# Tuning an antibody against a BrnT family toxin

The starting design is an antibody Fv that sits across a strand and a helix of its target, a BrnT family toxin. All structures and binding effects here are computed predictions, so experiments might show something different.

Target sequence: MYFEWDEHKRLRNLEIHLIDFEDAARVFDAPYLKMRSDRGEETRFVAIGVLKGIEIAVVYTERQEACRIISARRARVNERTEYHEALKGSASERPD

Starting design: VH: QVQLVQSGAEVKKPGSSVKVSCKASGYTFTNYFMNWVRQAPGQGLEWIGQIDAYDDKTNYNAKFQGRVTITVDKSTTTAYMELSSLRSEDTAVYFCAGALILNNGVNMNYWGQGTTVTVSS VL: DIQMTQSPSSLSASVGDRVTITCKASQDISKYLAWYQQKPGKAPKFLIYYANIRLWGVPDRFSGSGSGTDFTLTISSLQPEDFATYFCQQNYNTPYTFGQGTKLEIK

Backbone model:
Amino acid sequence: MYFEWDEHKRLRNLEIHLIDFEDAARVFDAPYLKMRSDRGEETRFVAIGVLKGIEIAVVYTERQEACRIISARRARVNERTEYHEALKGSASERPD
Amino acid sequence: QVQLVQSGAEVKKPGSSVKVSCKASGYTFTNYFMNWVRQAPGQGLEWIGQIDAYDDKTNYNAKFQGRVTITVDKSTTTAYMELSSLRSEDTAVYFCAGALILNNGVNMNYWGQGTTVTVSS
Amino acid sequence: DIQMTQSPSSLSASVGDRVTITCKASQDISKYLAWYQQKPGKAPKFLIYYANIRLWGVPDRFSGSGSGTDFTLTISSLQPEDFATYFCQQNYNTPYTFGQGTKLEIK
Repeated sequence: MYFEWDEHKRLRNLEIHLIDFEDAARVFDAPYLKMRSDRGEETRFVAIGVLKGIEIAVVYTERQEACRIISARRARVNERTEYHEALKGSASERPD
Repeated sequence: QVQLVQSGAEVKKPGSSVKVSCKASGYTFTNYFMNWVRQAPGQGLEWIGQIDAYDDKTNYNAKFQGRVTITVDKSTTTAYMELSSLRSEDTAVYFCAGALILNNGVNMNYWGQGTTVTVSS
Repeated sequence: DIQMTQSPSSLSASVGDRVTITCKASQDISKYLAWYQQKPGKAPKFLIYYANIRLWGVPDRFSGSGSGTDFTLTISSLQPEDFATYFCQQNYNTPYTFGQGTKLEIK
């Protein structure tokens, strides 16, 4: 998977959210949840995953063979809940 | 907690139609797919189709194309599967499955309890 | 359509045994393979995705491996609750297709 971004957006995102897009791209190397988050007619996605022990949301588009990162931020409470539910599995086999 | 609750069992005559409902709760319904999968008695699992609850786009298994319609009601977070021109070989348990995209693959994370449809003359 | 072929169709084993179930795809599906467990009268239970990623609630005696066309589910030490039917499923392309199932029975 190839990554690209607008360099001005990368620097602004690092300033505002303290997350470098170069680091955010590593979310795609571990378990992540993908959902639609379109803006107008532009198809957008959000990837919820973990970066350095912290759940983050990476907003991106898909271009041919590349993932174009638009922003990266701390995941919201509802996004973290859905991420954990998705990875938790349907049953606990061990009652107390 | 995620739950998918399906409508009750149906007994149908050949040539008729059946519409099965699947009420979803515990997740953001419009973010994901709803899939329908059936299992004939003593048989394996067969994918019928899916709907993207985000934009209502459907994708059907060609085997069912022309006989199946999958829809959603976003206000009630309920999905529907209607199968027409029923035959005895359509006798099966029909499952809805909430499907999420994990590591770019569509995975059927959450399953309904199943709805038995019996087609007999 | 991508065909998924499981081996064996059925298997008898004892508690404590190590068992291996294989799944072959009719074309390269990369790692887009999931495993499900189904008990009689129940819906399938999602276990593993992306060939080898186990859901958090799934015991670590379950492991998946493979890529391309050849995939394996291994249960390292069978427990009484593991006797069920297991299905692989490709999610590389629609129509999504399942293997025919492997019924794991107590010996």

Numbering runs sequentially along each chain. Heavy-chain CDR-H3 makes backbone hydrogen bonds with target Tyr32 and Lys34 and reaches the helix at Ala86. Heavy-chain CDR-H1 meets target Glu82, while Asp52 and Asp55 of CDR-H2 form salt bridges with target Arg36. The light chain covers the helix end around target Leu87.

## Variant 1

Q: What does heavy-chain p.Asn109Asp do in CDR-H3?

A: Predicted affinity decreases sharply. Asparagine hydrogen-bonds to the backbone of target Ala86, whereas the variant cannot be placed reliably. A negative charge near backbone oxygens may be the problem.

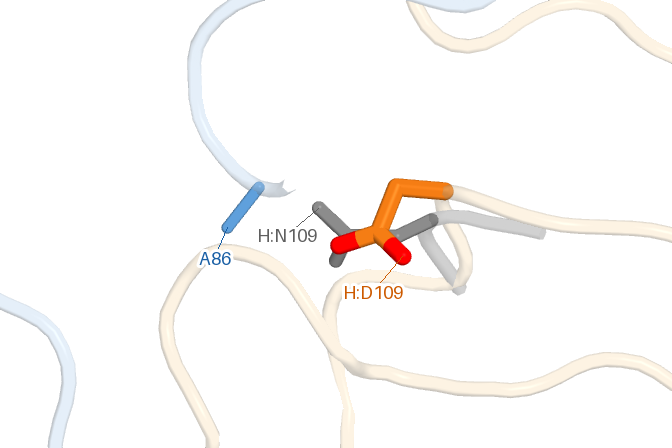
Heavy-chain p.Asn109Asp overlaid on the earlier pose near target Ala86, with the old side chain gray, the new orange and the target blue. In every panel, a dashed line is a polar contact in that particular model; some don't hold up in repeat predictions, and the text doesn't count them.

## Variant 2

Q: How does heavy-chain p.Ile101Pro fare in CDR-H3?

A: It comes out far behind in the prediction, with no dependable pose. Isoleucine rests against target Lys34, and their backbones share a hydrogen bond. Proline lacks an amide hydrogen and restricts backbone shape, which probably disrupts this pairing.

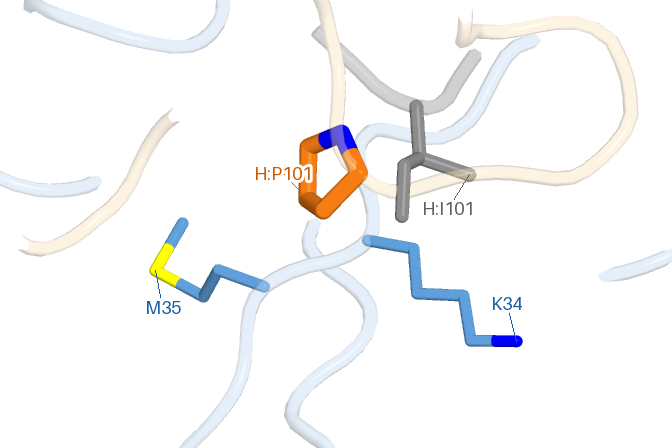
Heavy-chain p.Ile101Pro overlaid on the earlier pose near target Lys34 and Met35.

## Variant 3

Q: What follows from heavy-chain p.Asn103Gly in CDR-H3?

A: Predicted affinity decreases greatly. Asparagine lies against target Pro31 and Tyr32 and bonds to the backbone of Ala30 and Tyr32. Glycine has no side chain and may loosen the loop, perhaps explaining why no trustworthy pose emerges.

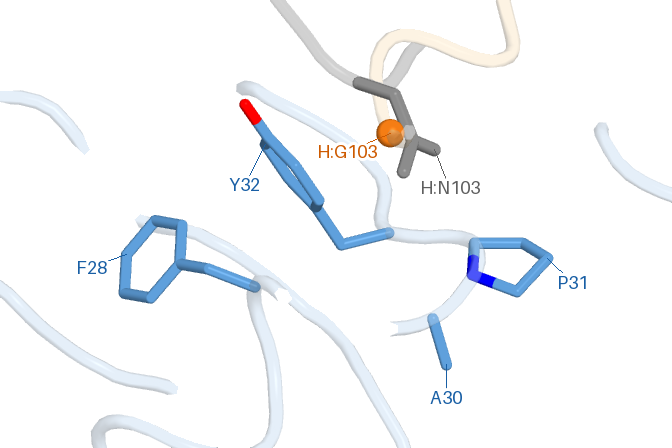
Heavy-chain p.Asn103Gly with target Ala30, Pro31 and Tyr32.

## Variant 4

Q: What is the effect of heavy-chain p.Leu100Ala in CDR-H3?

A: Predicted affinity stays about level, and the start remains the running best. Alanine only grazes target Leu33 and Ala86, where leucine fits closely, so that bulk seems dispensable. Elsewhere, heavy-chain Asn31 gains a hydrogen bond to target Glu82, and light-chain Trp56 loses contact with target Lys88.

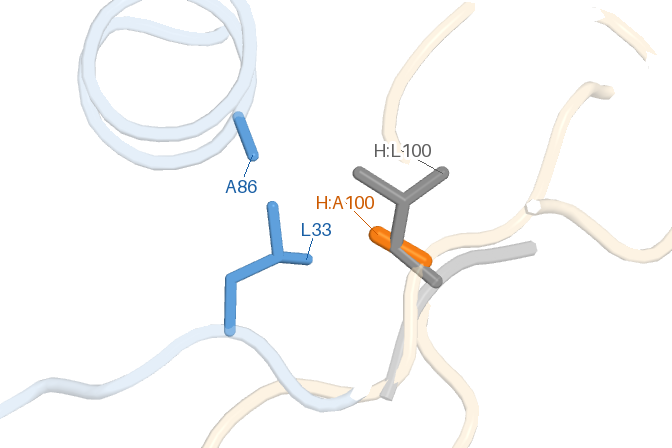
Heavy-chain p.Leu100Ala with target Leu33 and Ala86.

## Variant 5

Q: How does heavy-chain p.Ile101Val compare?

A: Predicted affinity increases, making this the running best. Valine keeps both the backbone bond and the packing with target Lys34. It is a smaller beta-branched residue, well suited to strand pairing, but the unchanged contacts do not explain the gain.

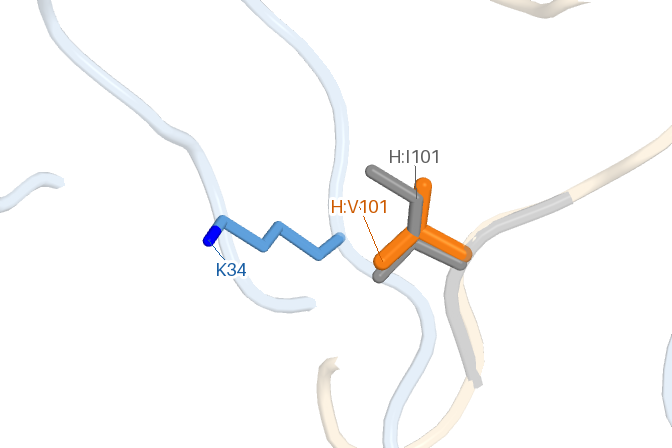
Heavy-chain p.Ile101Val with target Lys34.

## Variant 6

Q: What does heavy-chain p.Asn31Arg do in CDR-H1?

A: It comes out ahead in the prediction and joins Val101 in the running best. Arginine preserves the contact with target Met35 and adds a hydrogen bond to the backbone of target Arg36, plausibly through its longer reach.

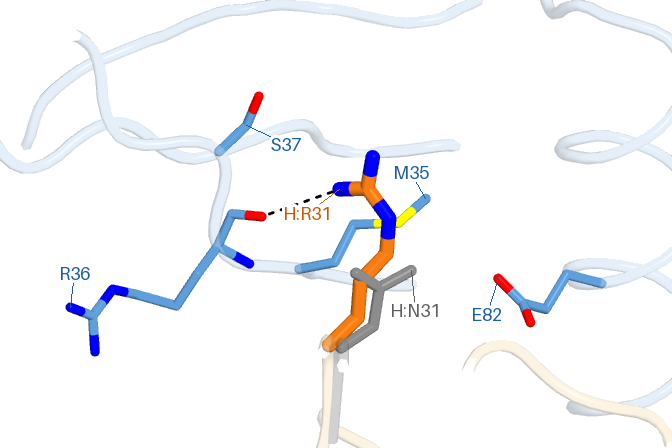
Heavy-chain p.Asn31Arg with target Met35, Arg36 and Glu82.

## Variant 7

Q: What happens with heavy-chain p.Thr28Asp in CDR-H1 plus p.Leu102Phe in CDR-H3?

A: Predicted affinity decreases steeply. Threonine's hydrogen bonds to target Glu82 disappear, and aspartate brings a like charge nearby. Phenylalanine keeps leucine's contacts with target Leu33 and Leu87 and adds Tyr32 and Ala86. Repulsion or crowding could be responsible, but neither mutation is tested alone.

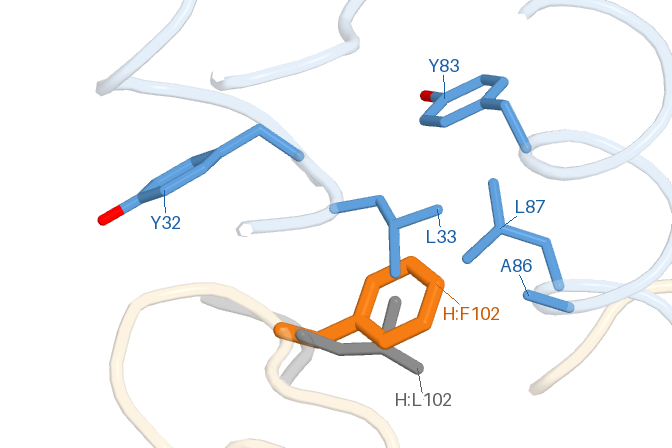
Heavy-chain p.Leu102Phe with target Tyr32, Leu33, Ala86 and Leu87.

## Variant 8

Q: How does heavy-chain p.Tyr54Asp fare in CDR-H2?

A: The variant comes out far behind in the prediction. Tyrosine covers target Arg36 and Asp38 and bonds to the latter's backbone. Aspartate trades all this for a salt bridge to Arg36, which already has acidic partners and probably benefits more from the ring. Heavy-chain Thr28 and Tyr32 also each lose a bond to target Glu82, though Arg31 gains a salt bridge there.

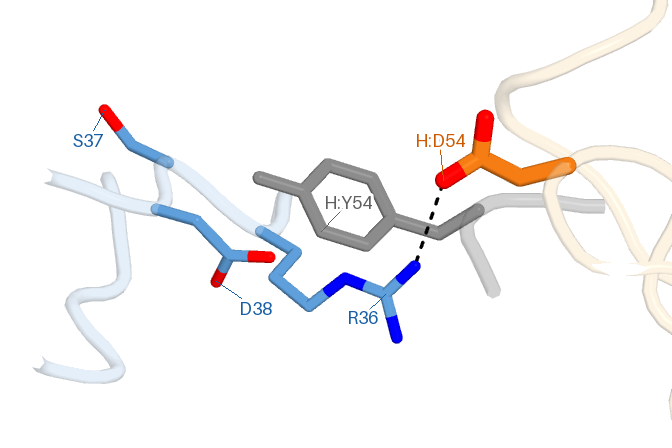
Heavy-chain p.Tyr54Asp with target Arg36, Ser37 and Asp38.

## Variant 9

Q: What follows from heavy-chain p.Asn103Phe together with light-chain p.Trp56Phe in CDR-L2?

A: There is a large decrease in predicted affinity. Phe103 keeps the backbone pairing with target Tyr32 but cannot make asparagine's side-chain hydrogen bonds. Phe56 exchanges packing against target His84 and Leu87 for Lys88 and adds a backbone bond to Gly89, while light-chain Tyr49 loses target Leu87. Either mutation, or both, could be costly.

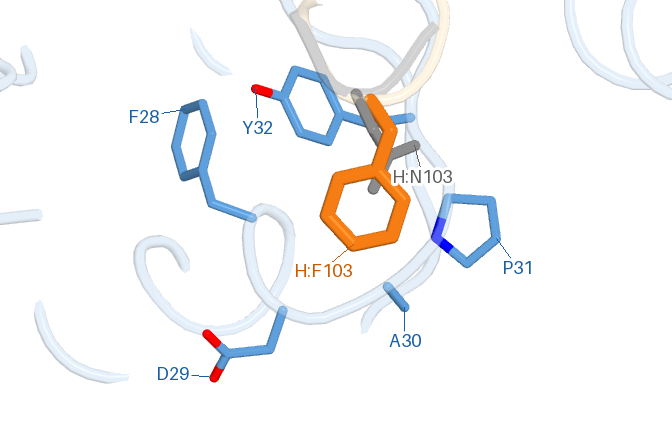
Heavy-chain p.Asn103Phe with target Ala30, Pro31 and Tyr32.

## Variant 10

Q: What is the effect of heavy-chain p.Asn109Thr?

A: Predicted affinity hardly changes, and the running best stands. Threonine gives up the hydrogen bond to target Ala86 and merely brushes it. That bond appears expendable, suggesting that aspartate's charge caused the trouble in variant 1.

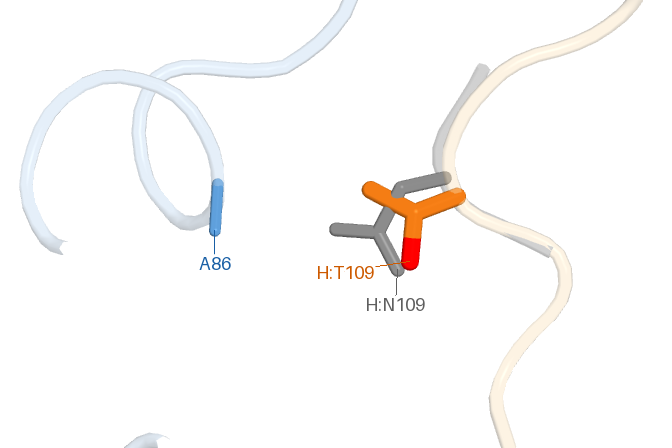
Heavy-chain p.Asn109Thr with target Ala86.

## Variant 11

Q: What happens when heavy-chain p.Tyr32Met in CDR-H1 accompanies p.Asn109Thr?

A: Predicted affinity increases, and both mutations enter the running best. Tyrosine contacts target Leu33, Met35 and Glu82, whereas methionine has no lasting partner. Thr109 only skims target Ala86, Gly89 and Ser90.

Heavy-chain Tyr27, however, now settles against target Glu82 and Glu85 and bonds to the Glu82 backbone, while heavy-chain Thr28 loses its backbone bond. Removing the ring may let CDR-H1 resettle. Since Thr109 alone is neutral, the gain appears to need Met32, by itself or in combination.

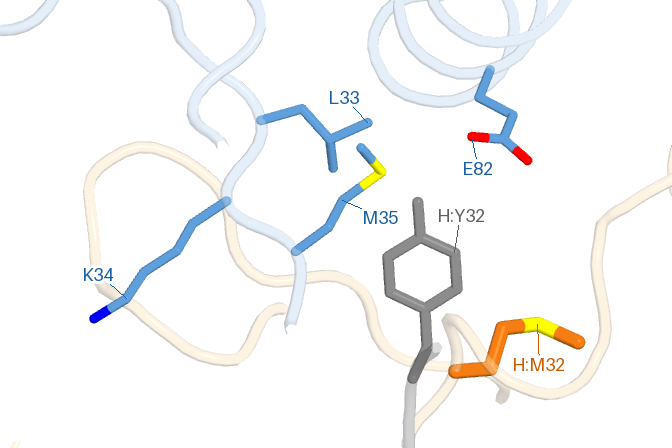
Heavy-chain p.Tyr32Met with target Leu33, Met35 and Glu82.

## Variant 12

Q: How do heavy-chain p.Val101Thr and p.Tyr110Trp fare together in CDR-H3?

A: They come out about even in the prediction and are not kept. Threonine, shaped like valine, preserves the contacts with target Lys34. Tryptophan replaces tyrosine's bonds to the backbone of target Glu85 and Ala86 with packing there and a bond to Gly89, possibly an even trade.

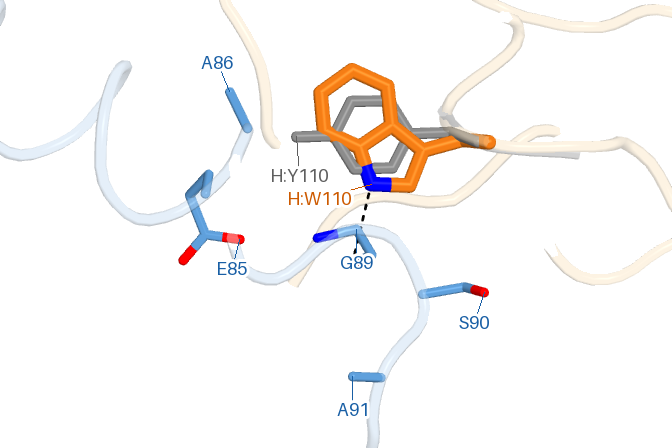
Heavy-chain p.Tyr110Trp with target Glu85, Ala86, Gly89 and Ser90.

## Variant 13

Q: What does heavy-chain p.Leu100Lys do?

A: Predicted affinity decreases sharply, and the pose becomes uncertain. Leucine sits against target Ala86. Given that alanine is tolerated in variant 4, the likely cost is putting a long, charged side chain into a nonpolar spot.

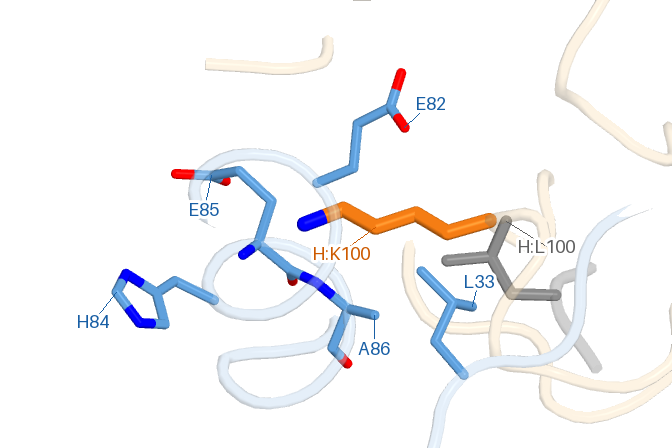
Heavy-chain p.Leu100Lys overlaid on the earlier pose near target Leu33, Glu82 and Ala86.

## Variant 14

Q: What follows from heavy-chain p.Thr109Ser plus p.Tyr110Val?

A: The pair comes out far behind in the prediction. Ser109 gains a backbone hydrogen bond to target Ser90, but valine loses tyrosine's bonds to target Glu85 and Ala86 and scarcely reaches Gly89 and Ser90. Heavy-chain Tyr27 also loses part of its hold on the helix. The missing ring is a plausible cause, although the mutations are not separated.

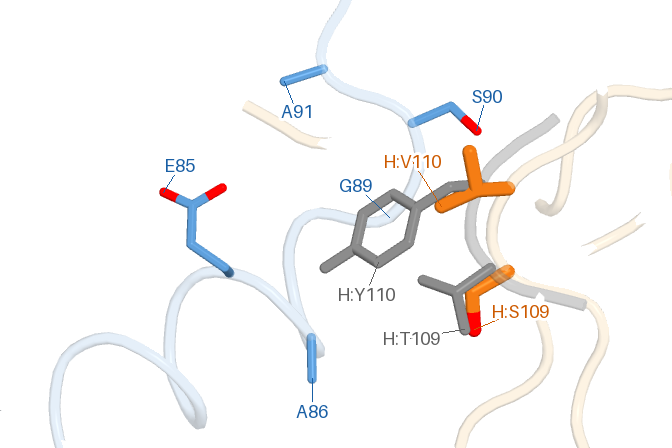
Heavy-chain p.Thr109Ser and p.Tyr110Val with target Glu85, Ala86, Gly89 and Ser90.

## Variant 15

Q: What is the effect of the heavy-chain reversion p.Arg31Asn?

A: Predicted affinity holds roughly steady, so arginine stays. Both residues touch target Met35. Arginine now forms a salt bridge with target Glu82, and asparagine substitutes a hydrogen bond. Arginine's earlier advantage may depend on the surrounding loop.

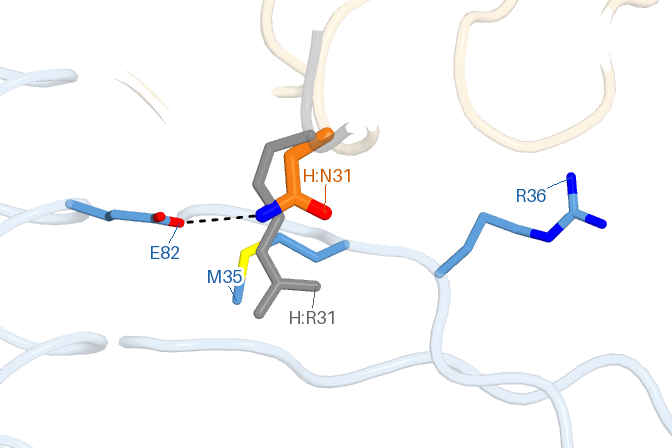
Heavy-chain p.Arg31Asn with target Met35, Arg36 and Glu82.

## Variant 16

Q: How does light-chain p.Leu55Pro fare in CDR-L2?

A: It roughly ties with the running best in the prediction and is not adopted. Leucine lies along target Leu87, Lys88 and Gly89, which proline touches only lightly. This packing apparently contributes little.

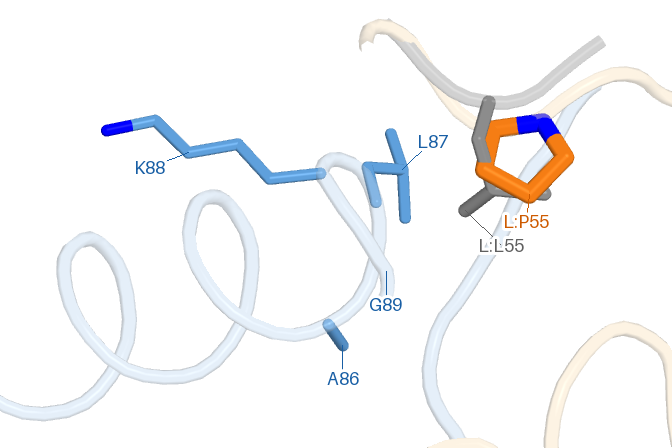
Light-chain p.Leu55Pro with target Leu87, Lys88 and Gly89.

## Variant 17

Q: What does heavy-chain p.Tyr27Val do in CDR-H1?

A: Predicted affinity decreases greatly. Tyrosine bonds to the backbone of target Glu82 and leans on Glu82 and Glu85, while the short, nonpolar valine maintains no contact. This supports the idea that engaging Tyr27 helps variant 11.

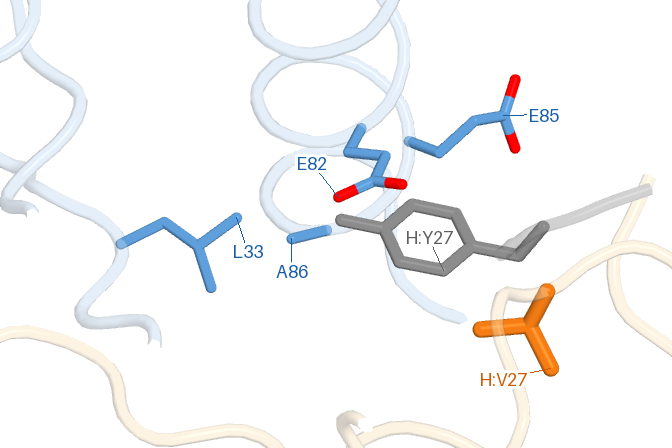
Heavy-chain p.Tyr27Val with target Glu82 and Glu85.

## The overall best design

Variant 11 is the overall best, far ahead of the start in the prediction. It carries heavy-chain p.Asn31Arg, p.Tyr32Met, p.Ile101Val and p.Asn109Thr.

Its sequence: VH: QVQLVQSGAEVKKPGSSVKVSCKASGYTFTRMFMNWVRQAPGQGLEWIGQIDAYDDKTNYNAKFQGRVTITVDKSTTTAYMELSSLRSEDTAVYFCAGALVLNNGVNMTYWGQGTTVTVSS VL: DIQMTQSPSSLSASVGDRVTITCKASQDISKYLAWYQQKPGKAPKFLIYYANIRLWGVPDRFSGSGSGTDFTLTISSLQPEDFATYFCQQNYNTPYTFGQGTKLEIK

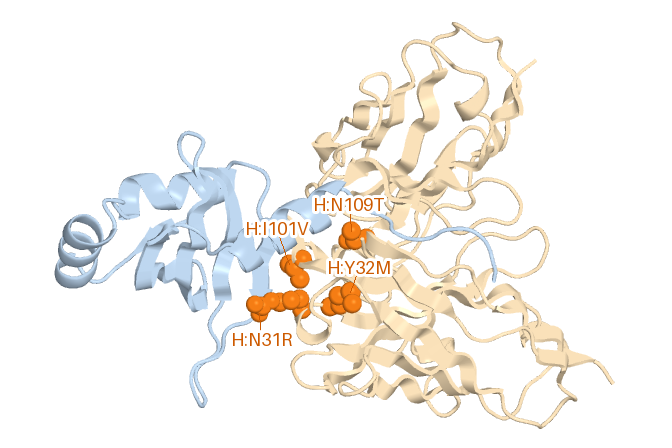
The whole final complex, with the target pale blue, the binder pale orange and side chains that differ from the start as orange spheres.

## What this target wants

Along the target strand and its flanking loops, the predictions favor a small beta-branched residue at heavy-chain 101, hydrogen-bonding asparagine at 103, and tyrosine at 54 beside the acidic 52 and 55. At the helix, they favor heavy-chain Tyr27, with Met32 and Thr109 together, and probably a large aromatic hydrogen-bond donor at 110. Heavy-chain Thr28 and Leu102 and light-chain Trp56 seem worth keeping, though that evidence comes from paired mutations.

Heavy-chain 31 accepts arginine or asparagine in the best design, and light-chain 55 tolerates proline. The predictions disfavor heavy-chain Lys100, Pro101, Gly103, Asp109, Asp54 and Val27. Overall, they favor preserving bonds to the target's backbone and aromatic packing over introducing charge at these positions.